# A nanobody against a Bacteroidota sorting domain

The surface this nanobody covers is a stretch of β-sheet and its neighbouring loops, where phenylalanine, isoleucine and valine side chains lie among polar groups. It belongs to a secretion system C-terminal sorting domain-containing protein from unclassified Bacteroidota.

The target sequence, possibly one domain of that protein: MSYNITFGINVITTGNENIFTEKQNISVFPNPSVTHTTINFSNPNNERFSLIIFNPIGQVVSKIDGIKNNSIRINTKDLKSGVYFFQLQNQYGIAGNGKFIRE

The starting nanobody: QVQLVESGGGLAQAGGSLRLSCAASGRLSSDTPMAWFRQPPGKEREFVAAGLWGFDYTYYADSVKGRFTISRDNAKNTVYLQMNSLKPEDTAVYYCAAGRLFKFTDPSVYQYWGQGTQVTVSS

Structure prediction before any mutation:
């Protein structure tokens, strides 16, 4: 088993078989961010999500588990200026990806 | 299972160019991250370049930045490394690796590797 299952399961398996990875309509605002940003996504089935945020060299800078709503507010005050990437995951795998800029 | 096959290596003169290919067989999604590593003679495997295709993002080691370009074709089963302005210190066995989004510059986290292709740059 790979420790990558929570972070990259679709990149190892047959990603086009994963009917649970329907493309999310994800929005991020404000972007660029100064002190905060909010990630909005669909959650019609009231699933639990995890959010992983990482920097341009792939280091995880934040992980938030147990997200039940259809939005999550991110405090970006302590992040260095630059581009950040995020991945939204549920119990079936990757639900969506995105990026934001911290000014 | 996933198999990666590198090709395009060989002998080049300093200042010359080579283009490496990494063909993937098996089931990889079109958004699967891909990376190139190299192992110079007598040294450990070191990071060269990565493509995080799902984020439209590429990242390069400082030693190759501006000289090497990672890319992929429209078929999305083949990743390339265009190596320009080659130097003798670029001499190494080059490996492609797949499937890692986090800590993608760390070779110890990758599960899928090619067998490598030799690049030799003479002065």
């Amino acid at each position: 088993m790979s420790y990558n299952i929570t972070f990259g399961i679709n990149v190892i398996t047959t990603g086009n078989e994963n009917i649970f990875t329907e493309k999310q309509n994800i929005s991020v605002f404000p972007n660029p961010s100064v002190t905060h940003t909010t990630i909005n996504f669909s959650n019609p089935n009231n699933e639990r999500f995890s959010l992983i945020i990482f920097n341009p060299i792939g280091q995880v800078v934040s992980k938030i588990d147990g997200i039940k709503n259809n939005s999550i507010r991110i405090n970006t005050k302590d992040l260095k200026s630059g581009v950040y990437f995020f991945q939204l995951q549920n119990q079936y795998g990757i639900a969506g990806n995105g990026k934001f800029i911290r000014e | 299972q996933v198999q990666l096959v590198e090709s395009g290596g060989g002998l080049a003169q300093a200042g010359g160019s080579l283009r490496l290919s990494c063909a993937a067989s098996g089931r990889l999604s079109s958004d699967t991250p891909m990376a190139w590593f190299r192992q110079p003679p007598g040294k450990e495997r070191e990071f060269v370049a990565a493509g995080l295709w799902g984020f439209d993002y590429t990242y390069y080691a400082d030693s190759v930045k501006g000289r090497f370009t990672i890319s992929r074709d429209n078929a999305k089963n083949t990743v390339y490394l265009q190596m320009n302005s080659l130097k003798p210190e670029d001499t190494a066995v080059y490996y492609c690796a797949a499937g890692r989004l986090f800590k993608f510059t760390d070779p110890s986290v990758y599960q899928y590797w090619g067998q490598g292709t030799q690049v030799t740059v003479s002065s």

Residues are numbered sequentially along each chain, without an antibody numbering scheme. All structures and outcomes here come from computation, not from measurement.

At the start, the binder's CDR1 loop lies by target Val11 and Lys23. CDR2 and CDR3 share the sheet around target Phe54 and the loop from Pro56 to Gly58. Each step makes changes to the reference, meaning the best binder so far, and is judged against it.

## CDR3 and its neighbours around target Phe54

Step 1 makes Phe104Ile and Thr105Ile in CDR3, and computed binding goes down. Binder Phe104 lies across target Pro56, Ile57 and Gly58, while Thr105 only grazes Ile57. The variant cannot be placed reliably, so its contacts are unknown. A branched isoleucine may cover this loop less well than a flat ring.

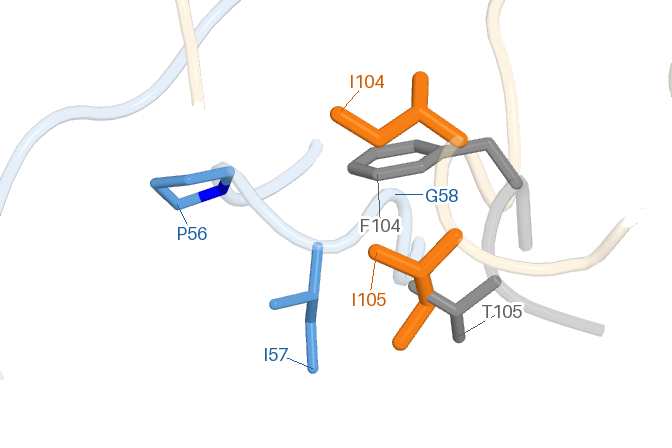
Phe104Ile and Thr105Ile beside target Pro56, Ile57 and Gly58, with old side chains gray, new ones orange and target residues blue. Here and below, any dashes link polar atoms that lie close in one sampled model; the text follows the consensus of the predictions, so the two can differ.

Step 2 combines Pro33Gly, Tyr59Phe and Phe102Val, one in each CDR, and is predicted to bind worse. In the reference, Pro33 brushes target Val11, Tyr59 rests on target Ile57, and Phe102 covers target Ile52, Phe54 and Val60. No dependable pose emerges. Valine may be too short for that hydrophobic patch, and glycine may loosen CDR1.

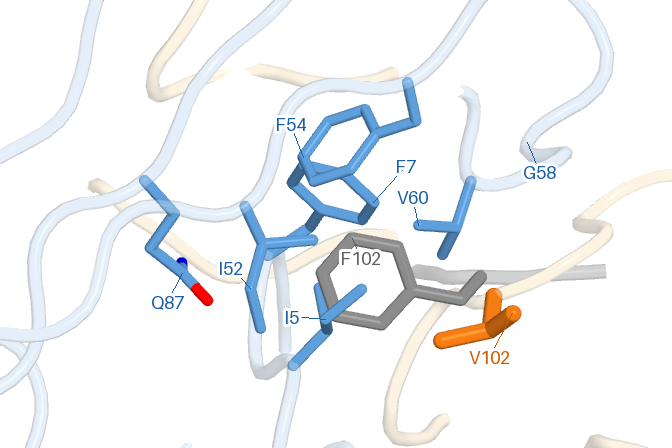
Phe102Val among target residues including Ile52, Phe54 and Val60.

With Ser29Met, Phe102Leu and Phe104Gly in step 3, predicted binding is reduced. Ser29 in CDR1 has no stable partner, whereas both CDR3 rings lie against the target. Their removal is the likelier cause, although the new arrangement is uncertain.

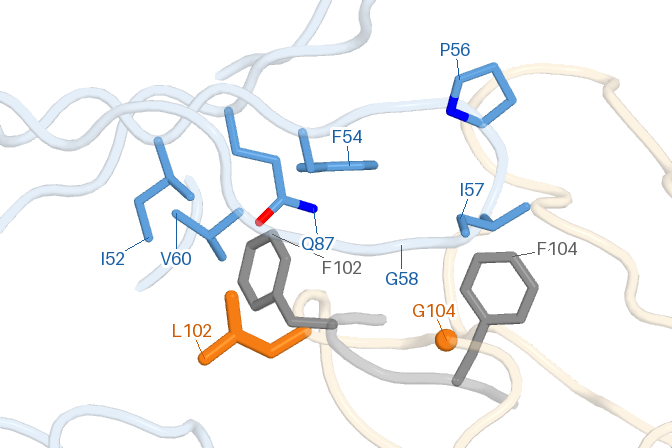
Phe102Leu and Phe104Gly near target Ile52, Phe54, Val60 and the Pro56 to Gly58 loop.

Step 4 pairs Ser29Tyr with Tyr57Leu, and computed binding goes down. In CDR2, Tyr57 sits against target Pro56 and Phe85 and hydrogen-bonds to the Pro56 backbone. A leucine side chain cannot make that bond, which may matter, but without a reliable pose the added bulk at binder position 29 also remains a suspect.

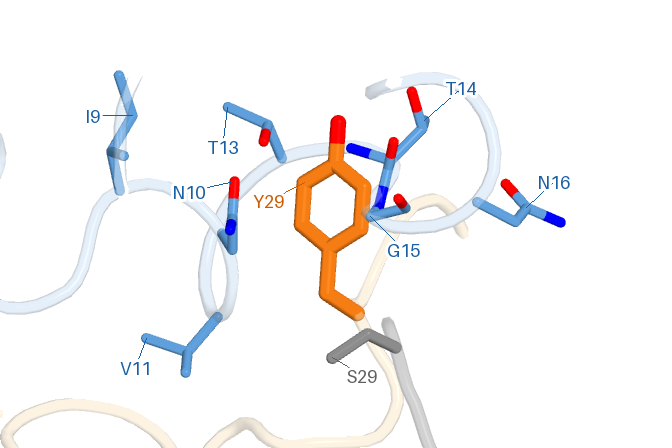
Ser29Tyr laid onto the earlier design's pose, near target Ile9, Asn10 and Val11.

Step 5 makes Arg100Val and Phe102Tyr in CDR3, and predicted binding is improved. The hydrogen bond from Arg100 to target Asn4 gives way to a glancing contact. Tyr102 keeps the packing against target Ile52, Phe54 and Val60 and adds Tyr3 as the binder shifts. Tyrosine preserves the ring that valine and leucine lack, though either change could supply the gain. This variant replaces the start as the reference.

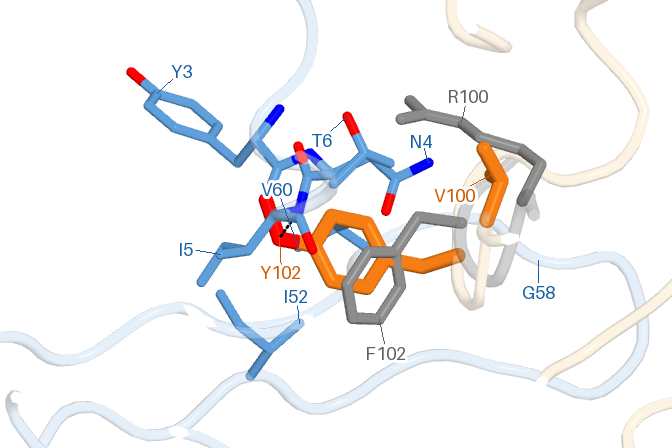
Phe102Tyr and Arg100Val with target Tyr3, Asn4, Ile52 and Val60.

## The sheet around target Phe85 and Gln87

Step 6 brings Phe55Ser, Ala98Asp and Tyr102Leu, and computed binding goes down sharply. Phe55 in CDR2 covers target Phe54, Phe85, Asn97 and Gly98, and Tyr102 covers the adjoining patch. Ala98 in CDR3 makes no lasting contact. The variant has no trustworthy pose, plausibly because two rings are gone, though the new charge could also disturb CDR3.

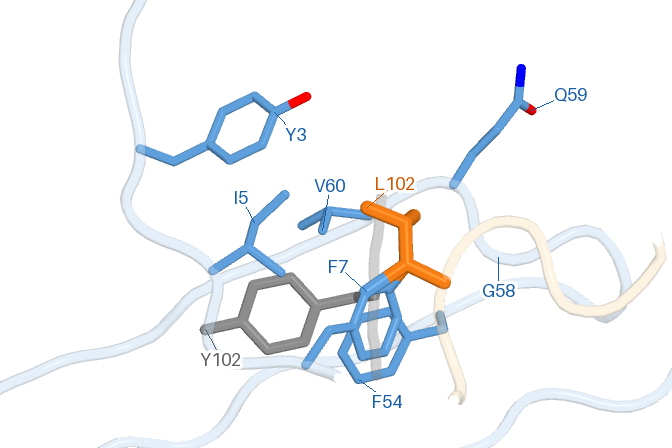
Tyr102Leu near target Tyr3, Phe54 and Val60.

The step 7 variant, with Thr32Asn, Leu101Gly and Lys103Phe, is predicted to bind far worse. In the reference, Thr32 in CDR1 meets target Ile12, and Leu101 in CDR3 meets target Phe54 and Gln87. Lys103 touches target Ser2 and forms a backbone-to-backbone hydrogen bond with Gly58. The new contacts are unresolved. Such a bond does not require lysine, so losing the leucine side chain is a reasonable, unproven explanation.

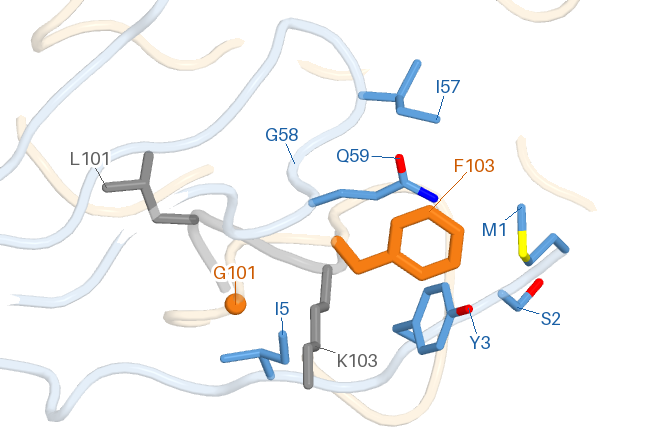
Lys103Phe and Leu101Gly with target Ser2, Tyr3, Ile57 and Gly58.

In step 8, Leu28Tyr and Phe55Trp leave predicted binding greatly reduced. Leu28 in CDR1 has no regular partner, while Phe55 lies directly on the sheet. Tryptophan's double ring may be too large there, but no credible pose is available to confirm crowding.

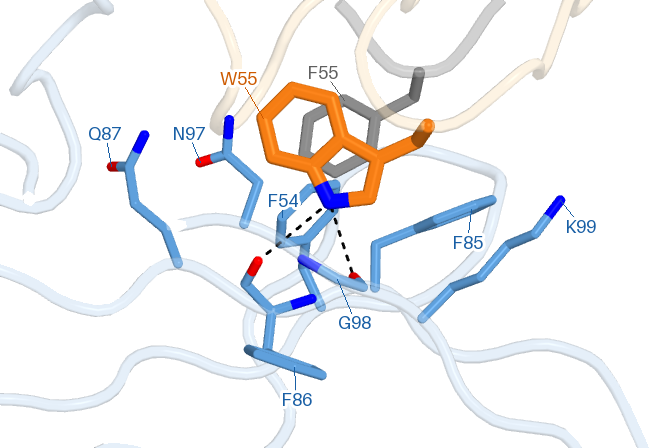
Phe55Trp beside target Phe54, Phe85, Asn97 and Gly98.

Step 9 makes Asp31Asn and Phe55Leu, and computed binding goes up by a wide margin. Binder Asp31 forms a salt bridge with target Lys23 in the starting design, but has no steady partner in the reference, and Asn31 finds none. Leu55 retains contact with target Phe54, Phe85, Asn97 and Gly98, and its backbone gains a hydrogen bond to target Lys99. The pose adjusts, and binder Tyr102 reaches target Gln87.

Leucine may let the backbone approach more closely than either aromatic residue does, while keeping hydrophobic contact that serine cannot offer. Removing the charge at position 31 may also contribute. Both changes are carried forward.

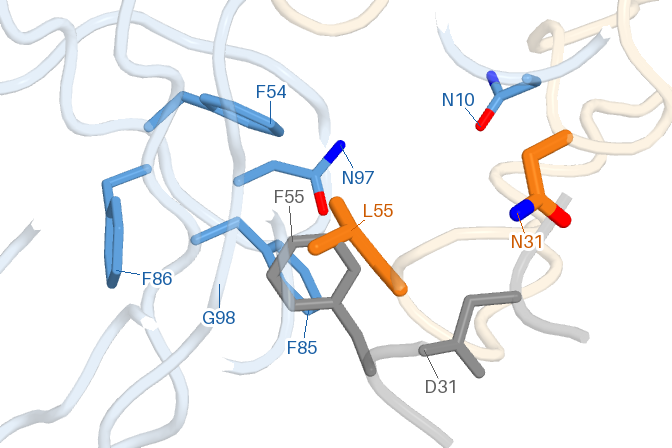
Phe55Leu and Asp31Asn with target Asn10, Phe54, Phe85, Asn97 and Gly98.

## The rim and the contact at target Pro56

Step 10 introduces Ser30Thr in CDR1 and Gln111His in CDR3, and predicted binding is essentially unchanged. Neither original residue holds the target. Although the pose moves, Thr30 gains no partner and His111 only skims target Ile9. The reference stays as it is.

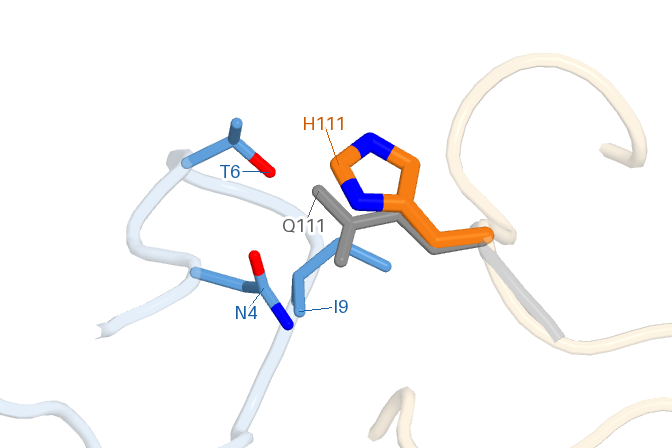
Gln111His near target Asn4, Thr6 and Ile9, with the old binder laid onto the new pose.

With Asp56Gly and Tyr57Lys in CDR2, the step 11 design is predicted to bind much worse. Asp56 merely brushes target Lys99, whereas Tyr57 supplies both packing and a hydrogen bond at target Pro56. The variant's placement is uncertain, but a flexible, charged lysine seems a poor match for the nonpolar rings of target Pro56 and Phe85.

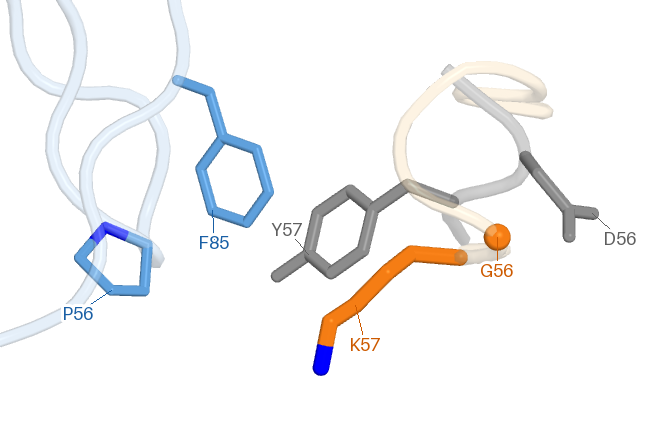
Tyr57Lys and Asp56Gly beside target Pro56 and Phe85.

Step 12 makes Asn31Ser and Tyr57Leu, and computed binding goes down steeply. Binder Asn31 has no steady contact to lose, and the variant yields no reliable pose. Leucine at 57 now appears in two losses with different companions, suggesting that hydrophobicity alone cannot replace tyrosine's ring and hydrogen bond.

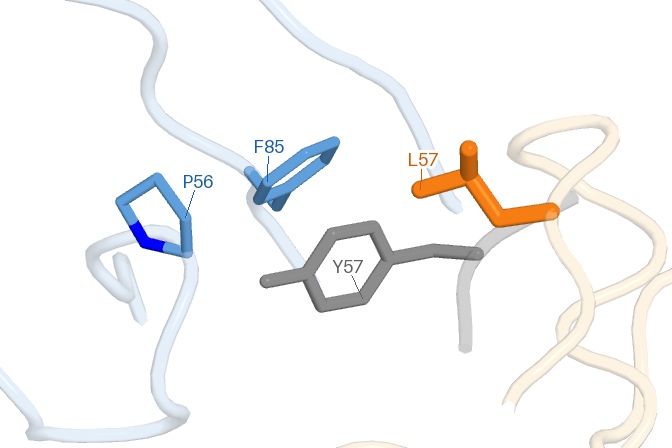
Tyr57Leu beside target Pro56 and Phe85.

After Tyr57Gln and Tyr112Asn in step 13, predicted binding is strongly reduced. Tyr112 in CDR3 rests on target Ile12 at the start but has no lasting contact in the reference, which points toward position 57. Glutamine can form hydrogen bonds, yet offers no ring to target Pro56 and Phe85. This remains an inference, since the variant cannot be positioned with confidence.

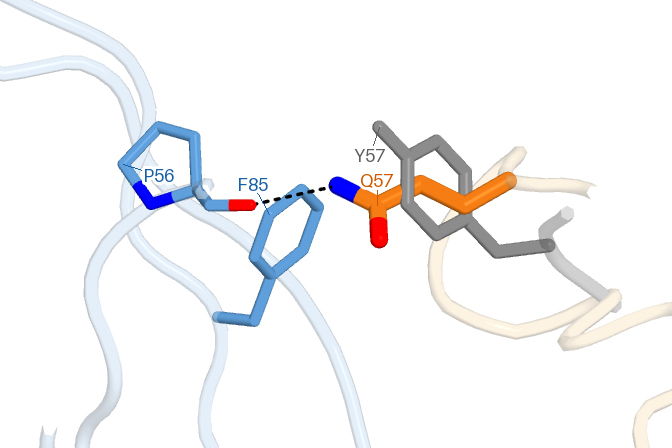
Tyr57Gln beside target Pro56 and Phe85.

## The target's Ile19 loop and the CDR2 contacts

Step 14 combines Arg27Leu and Ser30Thr in CDR1 with Val109Met in CDR3, and the design is predicted to bind better. Arg27 has no stable partner, but in the shifted pose Leu27 lies against target Ile19. Binder positions 30 and 109 make no steady contact before or after. The new hydrophobic pairing is the most visible explanation, though it is not tested alone. All three changes enter the reference.

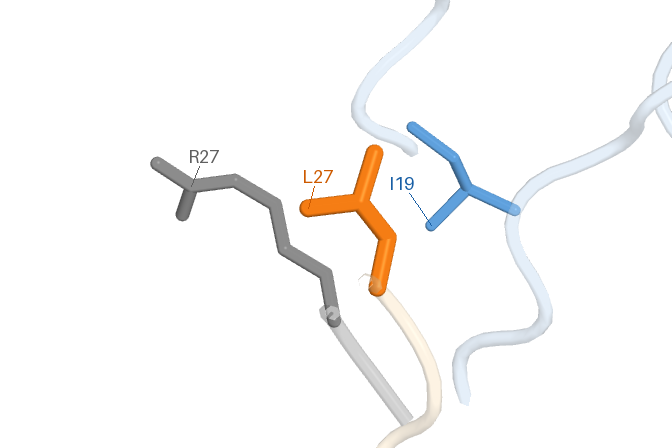
Arg27Leu and target Ile19, with the old binder laid onto the new pose.

Step 15 makes Tyr57Glu and Tyr59Phe, and computed binding goes down heavily. The new contacts cannot be established. Phe59 keeps the ring with which Tyr59 meets target Ile57, so the more drastic change is glutamate. Its carboxylate probably suits neither the nonpolar surface of target Pro56 and Phe85 nor the proline's backbone carbonyl, which needs a hydrogen-bond donor.

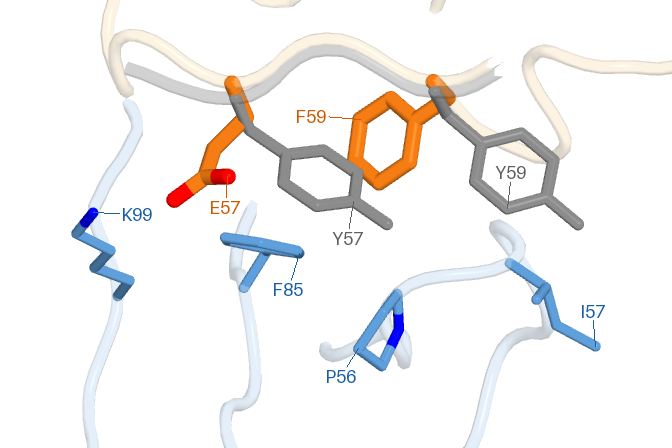
Tyr57Glu and Tyr59Phe laid onto the earlier design's pose, with target Pro56, Ile57, Phe85 and Lys99.

With Leu28Thr in CDR1 and Gly99Leu in CDR3, predicted binding is improved in step 16. Neither old residue engages the target steadily. Now Leu99 packs against target Ile19 and Phe20, and Thr28 lightly touches Phe20. The binder resettles, and its Asn31 gains a hydrogen bond to target Glu22. Leucine plausibly buries hydrophobic surface that glycine leaves open, although the two changes cannot be separated. Both are kept.

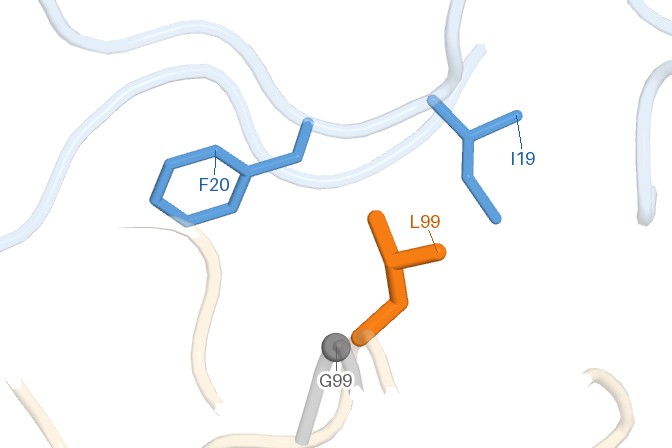
Gly99Leu beside target Ile19 and Phe20.

Step 17 makes Leu55Phe, Tyr57Phe and Tyr102Ser, and the variant is predicted to bind far worse. No convincing pose results, and each change could contribute. Phe55 may compromise the backbone bond to target Lys99, Phe57 lacks the hydroxyl that bonds to target Pro56, and Ser102 is probably too small to cover target Ile52, Phe54, Val60 and Gln87. The reference stands.

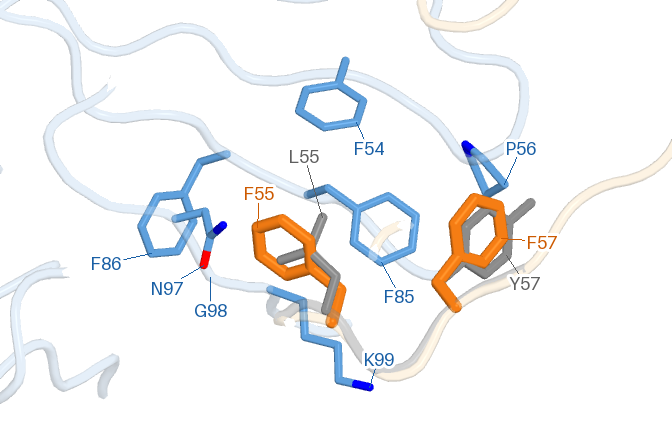
Leu55Phe and Tyr57Phe laid onto the earlier design's pose, near target Phe54, Pro56, Phe85 and Lys99.

## The whole interface

The best design overall comes from step 16 and is predicted to bind far better than the start, with a confidently modelled interface. It carries Arg27Leu, Leu28Thr, Ser30Thr, Asp31Asn, Phe55Leu, Gly99Leu, Arg100Val, Phe102Tyr and Val109Met.

Its sequence: QVQLVESGGGLAQAGGSLRLSCAASGLTSTNTPMAWFRQPPGKEREFVAAGLWGLDYTYYADSVKGRFTISRDNAKNTVYLQMNSLKPEDTAVYYCAALVLYKFTDPSMYQYWGQGTQVTVSS

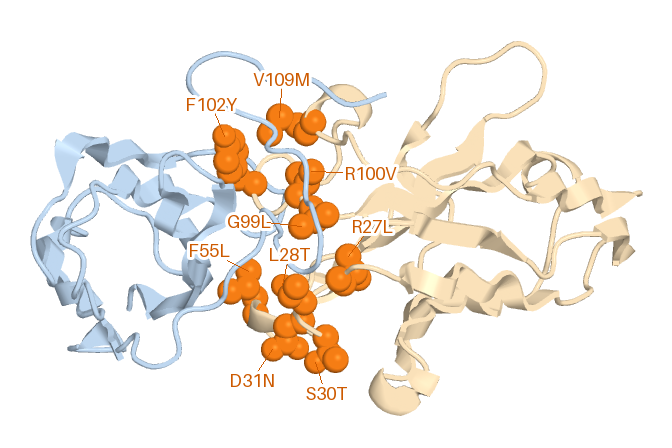
The final complex, with the target pale blue, the binder pale orange and side chains that differ from the start as orange spheres.

Because every step bundles changes, the preferences at single positions are inferred. In CDR2, the predictions favor a medium-sized hydrophobic residue at 55, where leucine covers target Phe85, Asn97 and Gly98 and bonds through its backbone to Lys99. They favor tyrosine at 57, offering both a ring and a donor to target Pro56, with binder Tyr59 alongside on target Ile57.

In CDR3, they favor Leu101 and an aromatic residue at 102 over the sheet around target Phe54 and Gln87. The backbone of binder Lys103 bonds to target Gly58, and the ring of Phe104 covers the same loop. The interface extends to target Ile19 and Phe20 through a hydrophobic side chain at binder position 99. Binder Ser29, Thr32 and Pro33 also gather on Phe20, and polar Asn31 meets target Glu22.

The predictions argue against replacing binder Tyr57, placing a very small or very bulky residue at 55, removing the rings at 102 and 104, or reducing Leu101 to glycine. They favor preserving this central packing and adding hydrophobic contact at its edge.